Q: The target is gamma-glutamylaminecyclotransferase, and the design is a 75-residue minibinder.

Target sequence: MALVFVYGTLKRGQPNHRVLRDGAHGSAAFRARGRTLEPYPLVIAGEHNIPWLLHLPGSGRLVEGEVYAVDERMLRFLDDFESCPALYQRTVLRVQLLEDRAPGAEEPPAPTAVQCFVYSRATFPPEWAQLPHHDSYDSEGPHGLRYNPRENR

Starting binder: QDEELDKLAELIAKADEDNKEEVAQKAFEIKEKAGLSSSVFYNLIIANLKEAGYSEEFIKEMLEEVQKYLIKKAN

Predicted structure:
Amino acid sequence: MALVFVYGTLKRGQPNHRVLRDGAHGSAAFRARGRTLEPYPLVIAGEHNIPWLLHLPGSGRLVEGEVYAVDERMLRFLDDFESCPALYQRTVLRVQLLEDRAPGAEEPPAPTAVQCFVYSRATFPPEWAQLPHHDSYDSEGPHGLRYNPRENR
Amino acid sequence: QDEELDKLAELIAKADEDNKEEVAQKAFEIKEKAGLSSSVFYNLIIANLKEAGYSEEFIKEMLEEVQKYLIKKAN
């Protein structure tokens, strides 16, 4: 099992989440909401309004997302789904877990951090880094940049 | 699929600065017709360019042209 941090269309309630629920691709089990320990630029770019995490650690904002435990089959599927290594690269980052507290705890403990795989883009047009930086992605968010799913193109 | 892969190799062997965009477009069409994953296609492009003896700089430029088509099908 491997931990994968998802920040875009694969999150619950986002257009591609069903990919993680499809047993034909392998298994993915939700573990927690999370936030990156280092900032990254999360931008919406291109003609299809795809959310991209740019591999510029230390720039942008702390990015919220979700952590999944995936088996090897799902990890291979996600590599293909994300066009790795052509468009995205699978790298490692640290994620602060946000939903580890027991209900009713008076004071939360120190944040728990884990290492996760993430799909980020290392080579991109320089102007992408100047696009608005998001801390959380919602395809129907106030940015107005609606994701164009592959099946509609 | 063997037929489409032969077409891809022949197409790439003819690439140059003047036709690289056209070659990328036609290579992408071959990828779609043959049902190749983006990962396999990308590695085949690299392998074919290296076997044909292109410079590292030209390979980088050709991959950039190919990425323009791959991004159209990105999720």
């Amino acid at each position: 099992m491997a931990l994968v941090f998802v920040y875009g269309t694969l999150k619950r309630g986002q257009p591609n989440h069903r990919v993680l629920r499809d047993g034909a691709h392998g298994s993915a089990a939700f573990r927690a909401r999370g936030r990156t320990l280092e900032p990254y630029p999360l931008v919406i770019a291109g003609e299809h309004n795809i959310p991209w995490l740019l591999h510029l650690p230390g720039s942008g904002r702390l990015v919220e997302g979700e952590v999944y435990a995936v088996d090897e089959r799902m990890l291979r599927f996600l590599d293909d789904f994300e066009s790795c290594p052509a468009l995205y690269q699978r790298t490692v980052l640290r994620v602060q877990l946000l939903e580890d507290r027991a209900p009713g705890a008076e004071e939360p403990p120190a944040p728990t951090a884990v290492q996760c795989f993430v799909y980020s883009r290392a080579t991109f047009p320089p102007e992408w880094a100047q696009l608005p930086h998001h801390d959380s992605y919602d395809s129907e968010g106030p940015h107005g940049l609606r994701y164009n799913p592959r099946e509609n193109r | 699929q063997d037929e489409e892969l032969d077409k891809l190799a022949e197409l790439i062997a003819k690439a140059d600065e003047d036709n690289k965009e056209e070659v990328a477009q036609k290579a992408f069409e071959i990828k779609e017709k043959a049902g190749l994953s983006s990962s396999v296609f990308y590695n085949l492009i690299i392998a074919n360019l290296k076997e044909a003896g292109y410079s590292e700089e030209f390979i980088k430029e050709m991959l950039e042209e190919v990425q323009k088509y791959l991004i159209k099908k990105a999720n």

What is the site like?

A: It is largely loops, including the target's S83 to L87, with aromatic F81 and W52 and basic R150 and R153. The binder meets it with S38, S39 and Y42 on helix 3, and with helix 4 and its tail, from Q67 to N75. Every structure and binding effect described here is a computed prediction, not a measurement.

Q: What does the binder replacement I59Q do?

A: The score is essentially unchanged, so the starting design stays. Position 59, on helix 4, makes no lasting contact with the target as either isoleucine or glutamine.

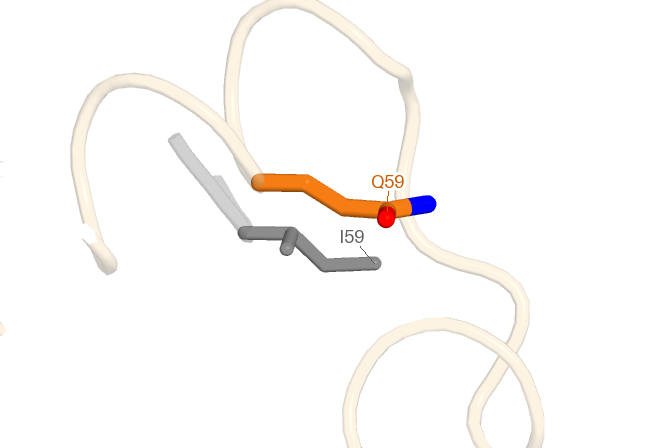
I59Q, with no target residue near enough to draw; close-ups show old side chains in gray, new ones in orange and target residues in blue. These views use one predicted model apiece and draw its polar contacts as dashes; the discussion ignores those that don't recur across predictions.

Q: What about S38V, K73N and N75P together?

A: That variant is expected to be a weaker binder. In the starting design, S38 rests on the target's S83, K73's backbone hydrogen-bonds to R150, and N75 bonds to F81 and Y147. The variant cannot be placed reliably, so what becomes of those contacts is unknown.

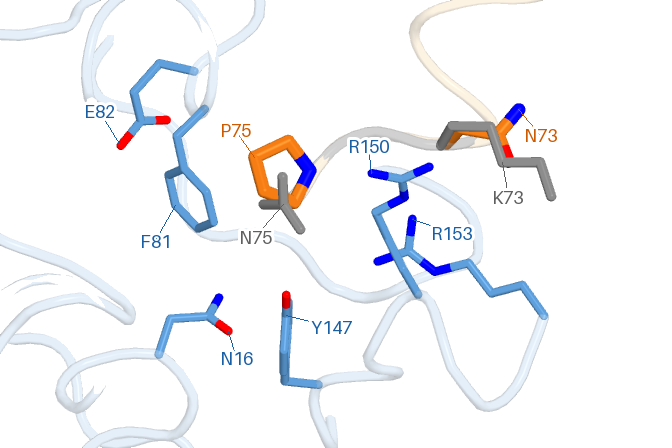
N75P and K73N near the target's F81, Y147 and R150.

Q: And S37H, Y42W and K72H?

A: Inferior by the score. S37 grazed the target's D80, Y42 lay against P85 and A86, and K72's backbone bonded to H48. Larger rings at 37 and 42 might crowd the surface, but the variant's position is too uncertain to tell.

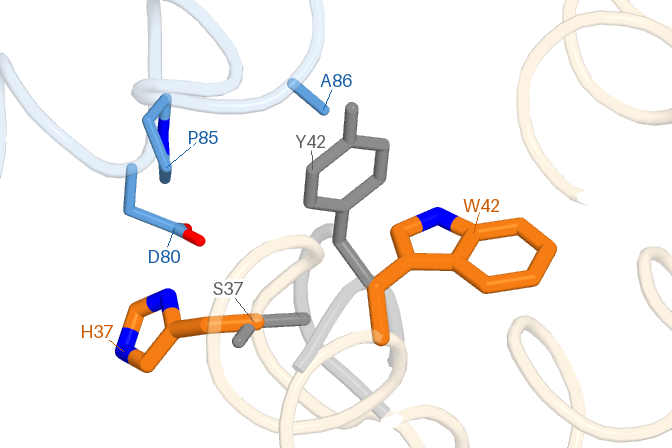
S37H and Y42W laid onto the earlier pose, near the target's D80, P85 and A86.

Q: How does the tail respond to A74R with N75P?

A: A weaker binder is expected. A74's backbone bonded to the target's R153, and proline cannot donate the hydrogen bond N75 gave to F81's backbone. With no dependable model of the complex, neither replacement can be singled out.

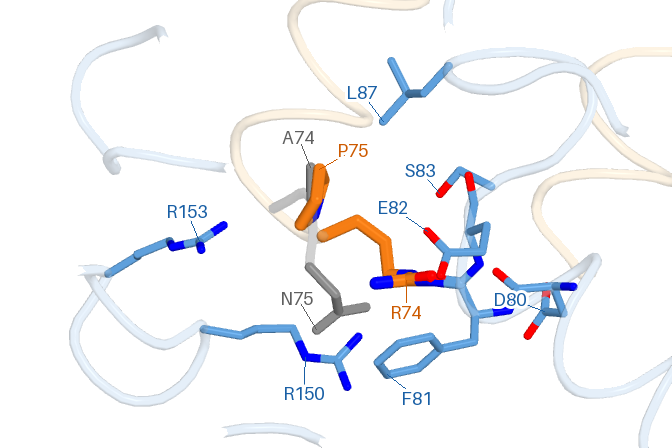
A74R and N75P near the target's F81, E82, R150 and R153.

Q: What happens with S38V, F41W and A74R?

A: This is expected to be a much stronger binder, and it becomes the best design so far. V38 still rests on the target's S83 and adds a backbone hydrogen bond to D80. R74 lies against R150, where A74 bonded to R153, and I71's backbone now bonds to R153. Position 41 has no persistent target contact before or after.

Meanwhile, S39's bond to C84, K72's bond to H48 and I71's contact with the target's W128 disappear. The binder seems to settle differently, and the credit belongs to the three replacements as a group.

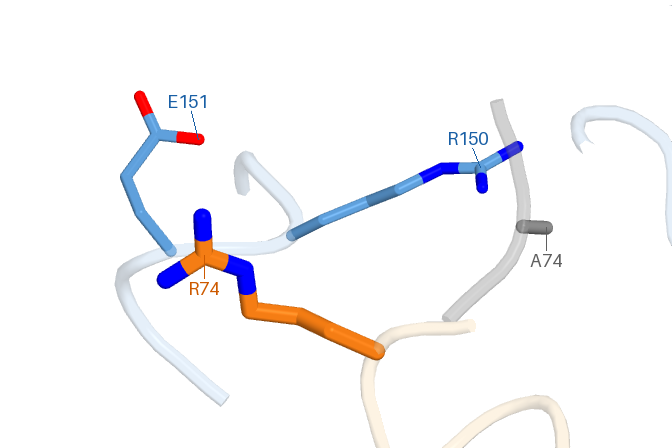
A74R near the target's R150 and E151, with the old binder laid onto the new pose.

Q: From there, what do K72P and R74K do?

A: The result is far inferior by the score. K72 only brushed the target's H48 and R153, while R74 lay on R150. Proline may distort the end of helix 4, and lysine lacks arginine's flat guanidinium group, but no trustworthy pose emerges to test either idea.

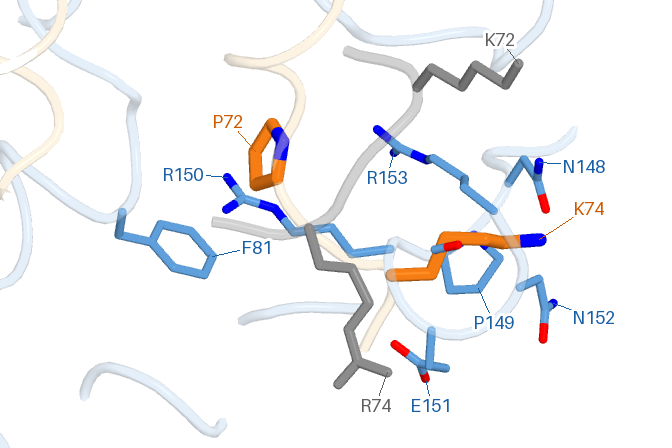
R74K and K72P laid onto the earlier pose, near the target's F81, R150 and R153.

Q: What about S37T with N75P?

A: The pair is superior by the score and is carried forward. Residue 37 just skims the target's D80 either way. N75 by now only brushed F81, S83 and R150, whereas P75 nestles against F81 and R150. A proline ring suits an aromatic neighbour, which may explain the gain, though this trial does not separate the two replacements.

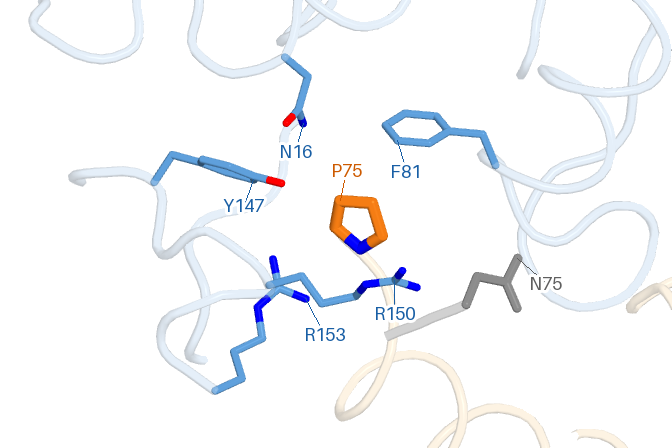
N75P near the target's N16, F81, Y147 and R150, with the old binder laid onto the new pose.

Q: How do V38T, S39M and Y42F fare on helix 3?

A: They give what is expected to be a much weaker binder. V38 met the target's D80 and S83, S39 lightly touched C84 and P85, and Y42 covered P85 and A86. The variant has no reliable placement. Added polarity at 38, bulk at 39 or the lost hydroxyl at 42 could each matter.

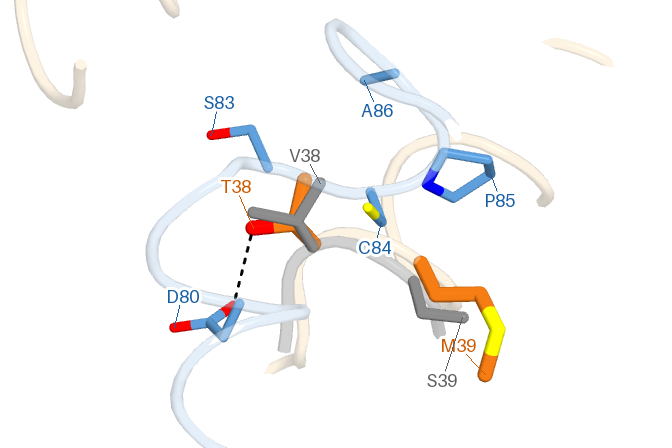
V38T and S39M near the target's D80, S83, C84 and P85.

Q: And Q67R with R74S?

A: By the score, this is inferior. In the best design so far, R74 forms a salt bridge with the target's E82 and lies against L87 and Y88. Serine keeps only the backbone bond to R153. R67 touches A86 and L87 but loses Q67's hydrogen bond to A86's backbone, and brings positive charge near the target's R121. Both replacements plausibly cost something.

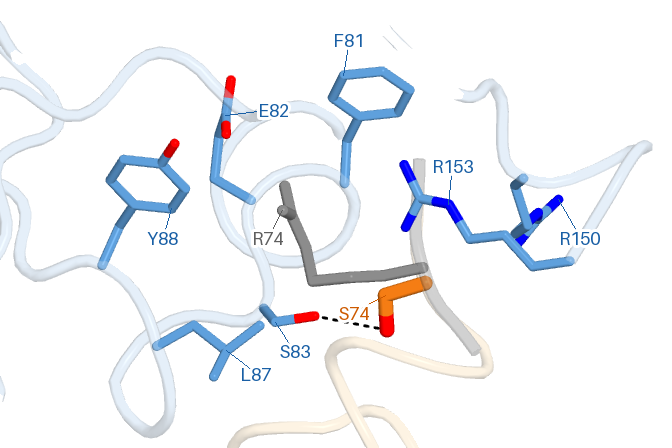
R74S near the target's E82, L87, Y88 and R153.

Q: What does P75D do alone?

A: It is expected to make a weaker binder. Proline lay against the target's F81 and R150, while aspartate holds no stable contact. This position appears to gain more from a ring against F81 than from a negative charge near the arginines.

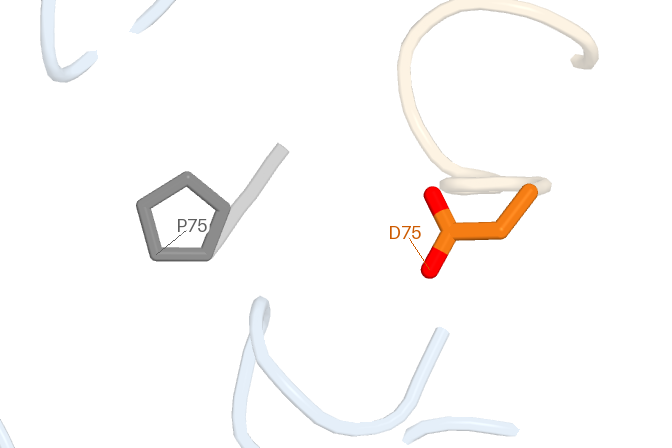
P75D, with the old binder laid onto the new pose and no target residue near enough to draw.

Q: And K73N alone?

A: A stronger binder is expected, and this becomes the best design so far. K73's backbone bonded to the target's R150, whereas N73 rests against that residue. K72 gains a backbone bond to R153, and P75 gives up its contact with R150 but gains a backbone bond to N16. A shorter, neutral side chain may let the tail settle better beside these arginines.

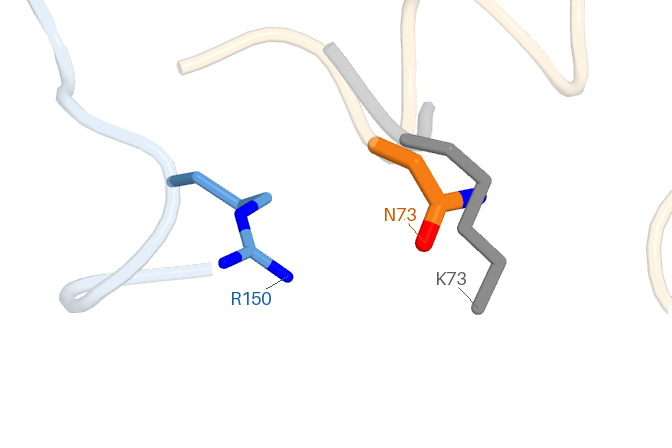
K73N beside the target's R150.

Q: What follows from N73E?

A: The score rates it inferior. E73 trades N73's packing on the target's R150 for a backbone hydrogen bond, and forms no salt bridge. The K72 bond to R153 and the P75 bond to N16 both vanish. This resembles the arrangement with lysine, suggesting that a long charged side chain of either sign fits less well here.

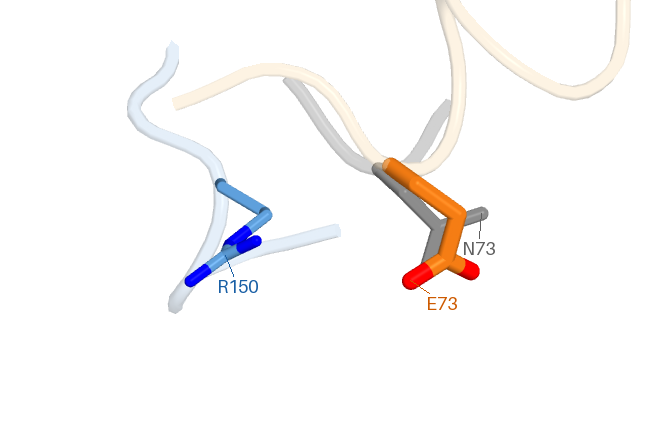
N73E beside the target's R150.

Q: What about S39Q, Y42S and K72D?

A: Together they are far inferior by the score. In the best design so far, S39 pairs backbone to backbone with the target's C84, Y42 rests on A86, and K72's backbone bonds to R153. Serine at 42 removes an aromatic surface, but the variant's placement is too doubtful to assign a cause.

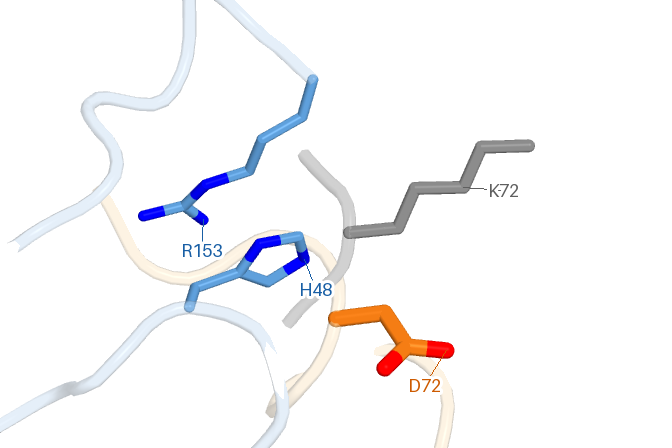
K72D near the target's H48 and R153.

Q: How do Q67Y, K72Y and N73D fare?

A: A much weaker binder is expected. Q67 hydrogen-bonded to both the target's A86 backbone and R121 while resting on L87, a role a bulky tyrosine may struggle to fill. K72 met R153 and N73 met R150. No credible pose shows what takes their place.

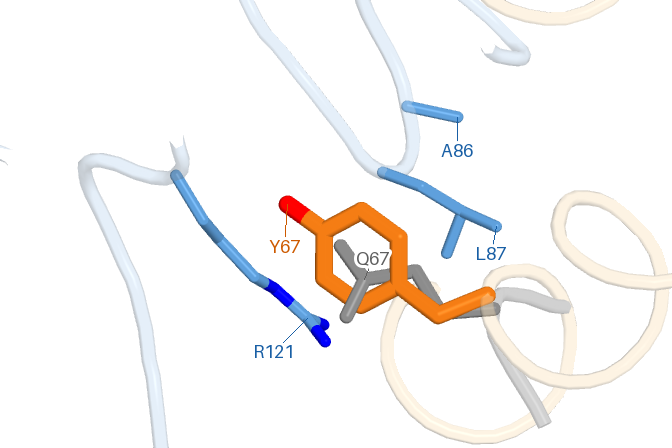
Q67Y laid onto the earlier pose, near the target's A86, L87 and R121.

Q: And V38P, S39A and Y42R?

A: That combination is far inferior by the score, and its position on the target is unresolved. V38 and S39 made backbone bonds to the target's D80 and C84, and Y42 lay on A86. Proline has no backbone NH to donate, which could disturb this bonding, although the other replacements may contribute.

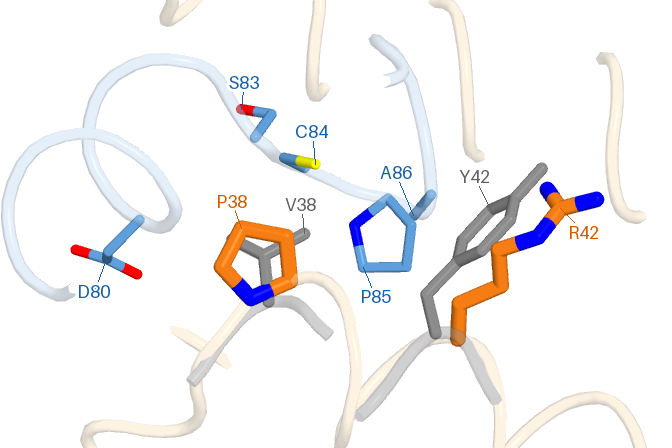
V38P and Y42R near the target's D80, S83, P85 and A86.

Q: What do Y42F, I71L and R74K do?

A: The variant is expected to be a much weaker binder. F42 still touches the target's A86, and L71 still touches W52 and L87. K74 keeps the E82 salt bridge, the Y88 contact and the R153 bond, and adds packing on I50, E82 and L87. However, hydrogen bonds are lost from binder residues 71 and 72 to R153, from S39 to C84, and from Q67 to R121. Similar side chains apparently preserve the packing while shifting the geometry those bonds need.

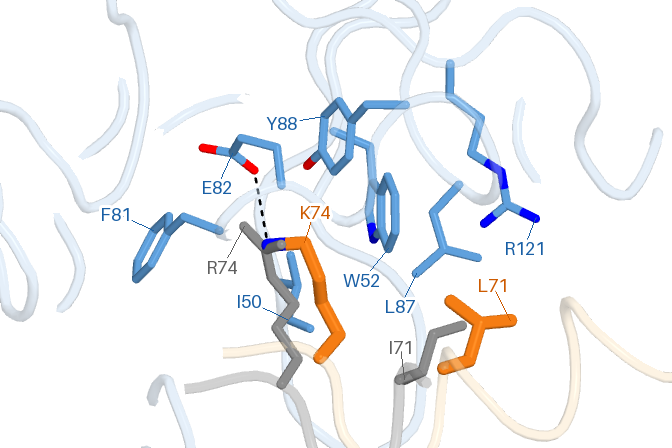
R74K and I71L near the target's I50, W52, E82, L87 and Y88.

Q: Which design is best overall?

A: The one from the trial of K73N alone, which carries S37T, S38V, F41W, K73N, A74R and N75P. It is expected to be a much stronger binder than the start, and its interface is predicted with confidence.

Final binder: QDEELDKLAELIAKADEDNKEEVAQKAFEIKEKAGLTVSVWYNLIIANLKEAGYSEEFIKEMLEEVQKYLIKNRP

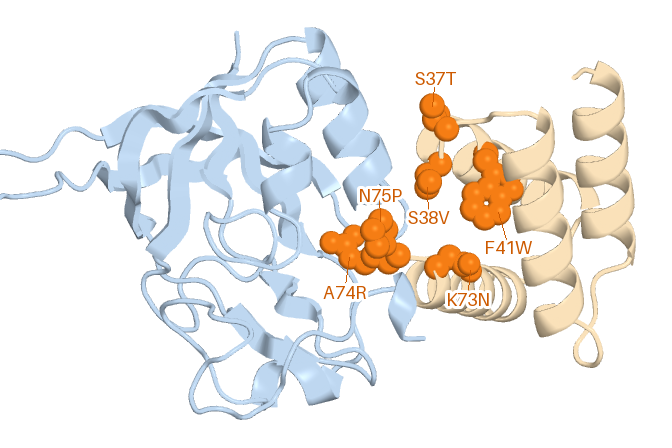
The final complex, with the target pale blue, the binder pale orange and side chains that differ from the start as orange spheres.

Q: What does this target want from a binder?

A: On helix 3, the predictions favor valine at 38 against the target's S83, small serine at 39 and tyrosine at 42 over A86, with backbone bonds to D80 and C84. On helix 4, they favor neutral glutamine at 67, bonding to A86 and R121, and hydrophobic L70 and I71 on the target's L87, with I71 also reaching W52. At the end of the chain, they favor asparagine at 73 against R150, arginine at 74 paired with E82, and proline at 75 on F81. The backbones of 71, 72 and 74 hold R153.

They disfavor lysine or glutamate at 73, aspartate at 75, and combinations that break the backbone bonds. Positive charge at 67 and changes at 39, 42 or 72 look risky, though these appear only in groups. Context matters too: S38V, K73N, A74R and N75P each appear in inferior variants of the starting design, yet all belong to the design the predictions favor most.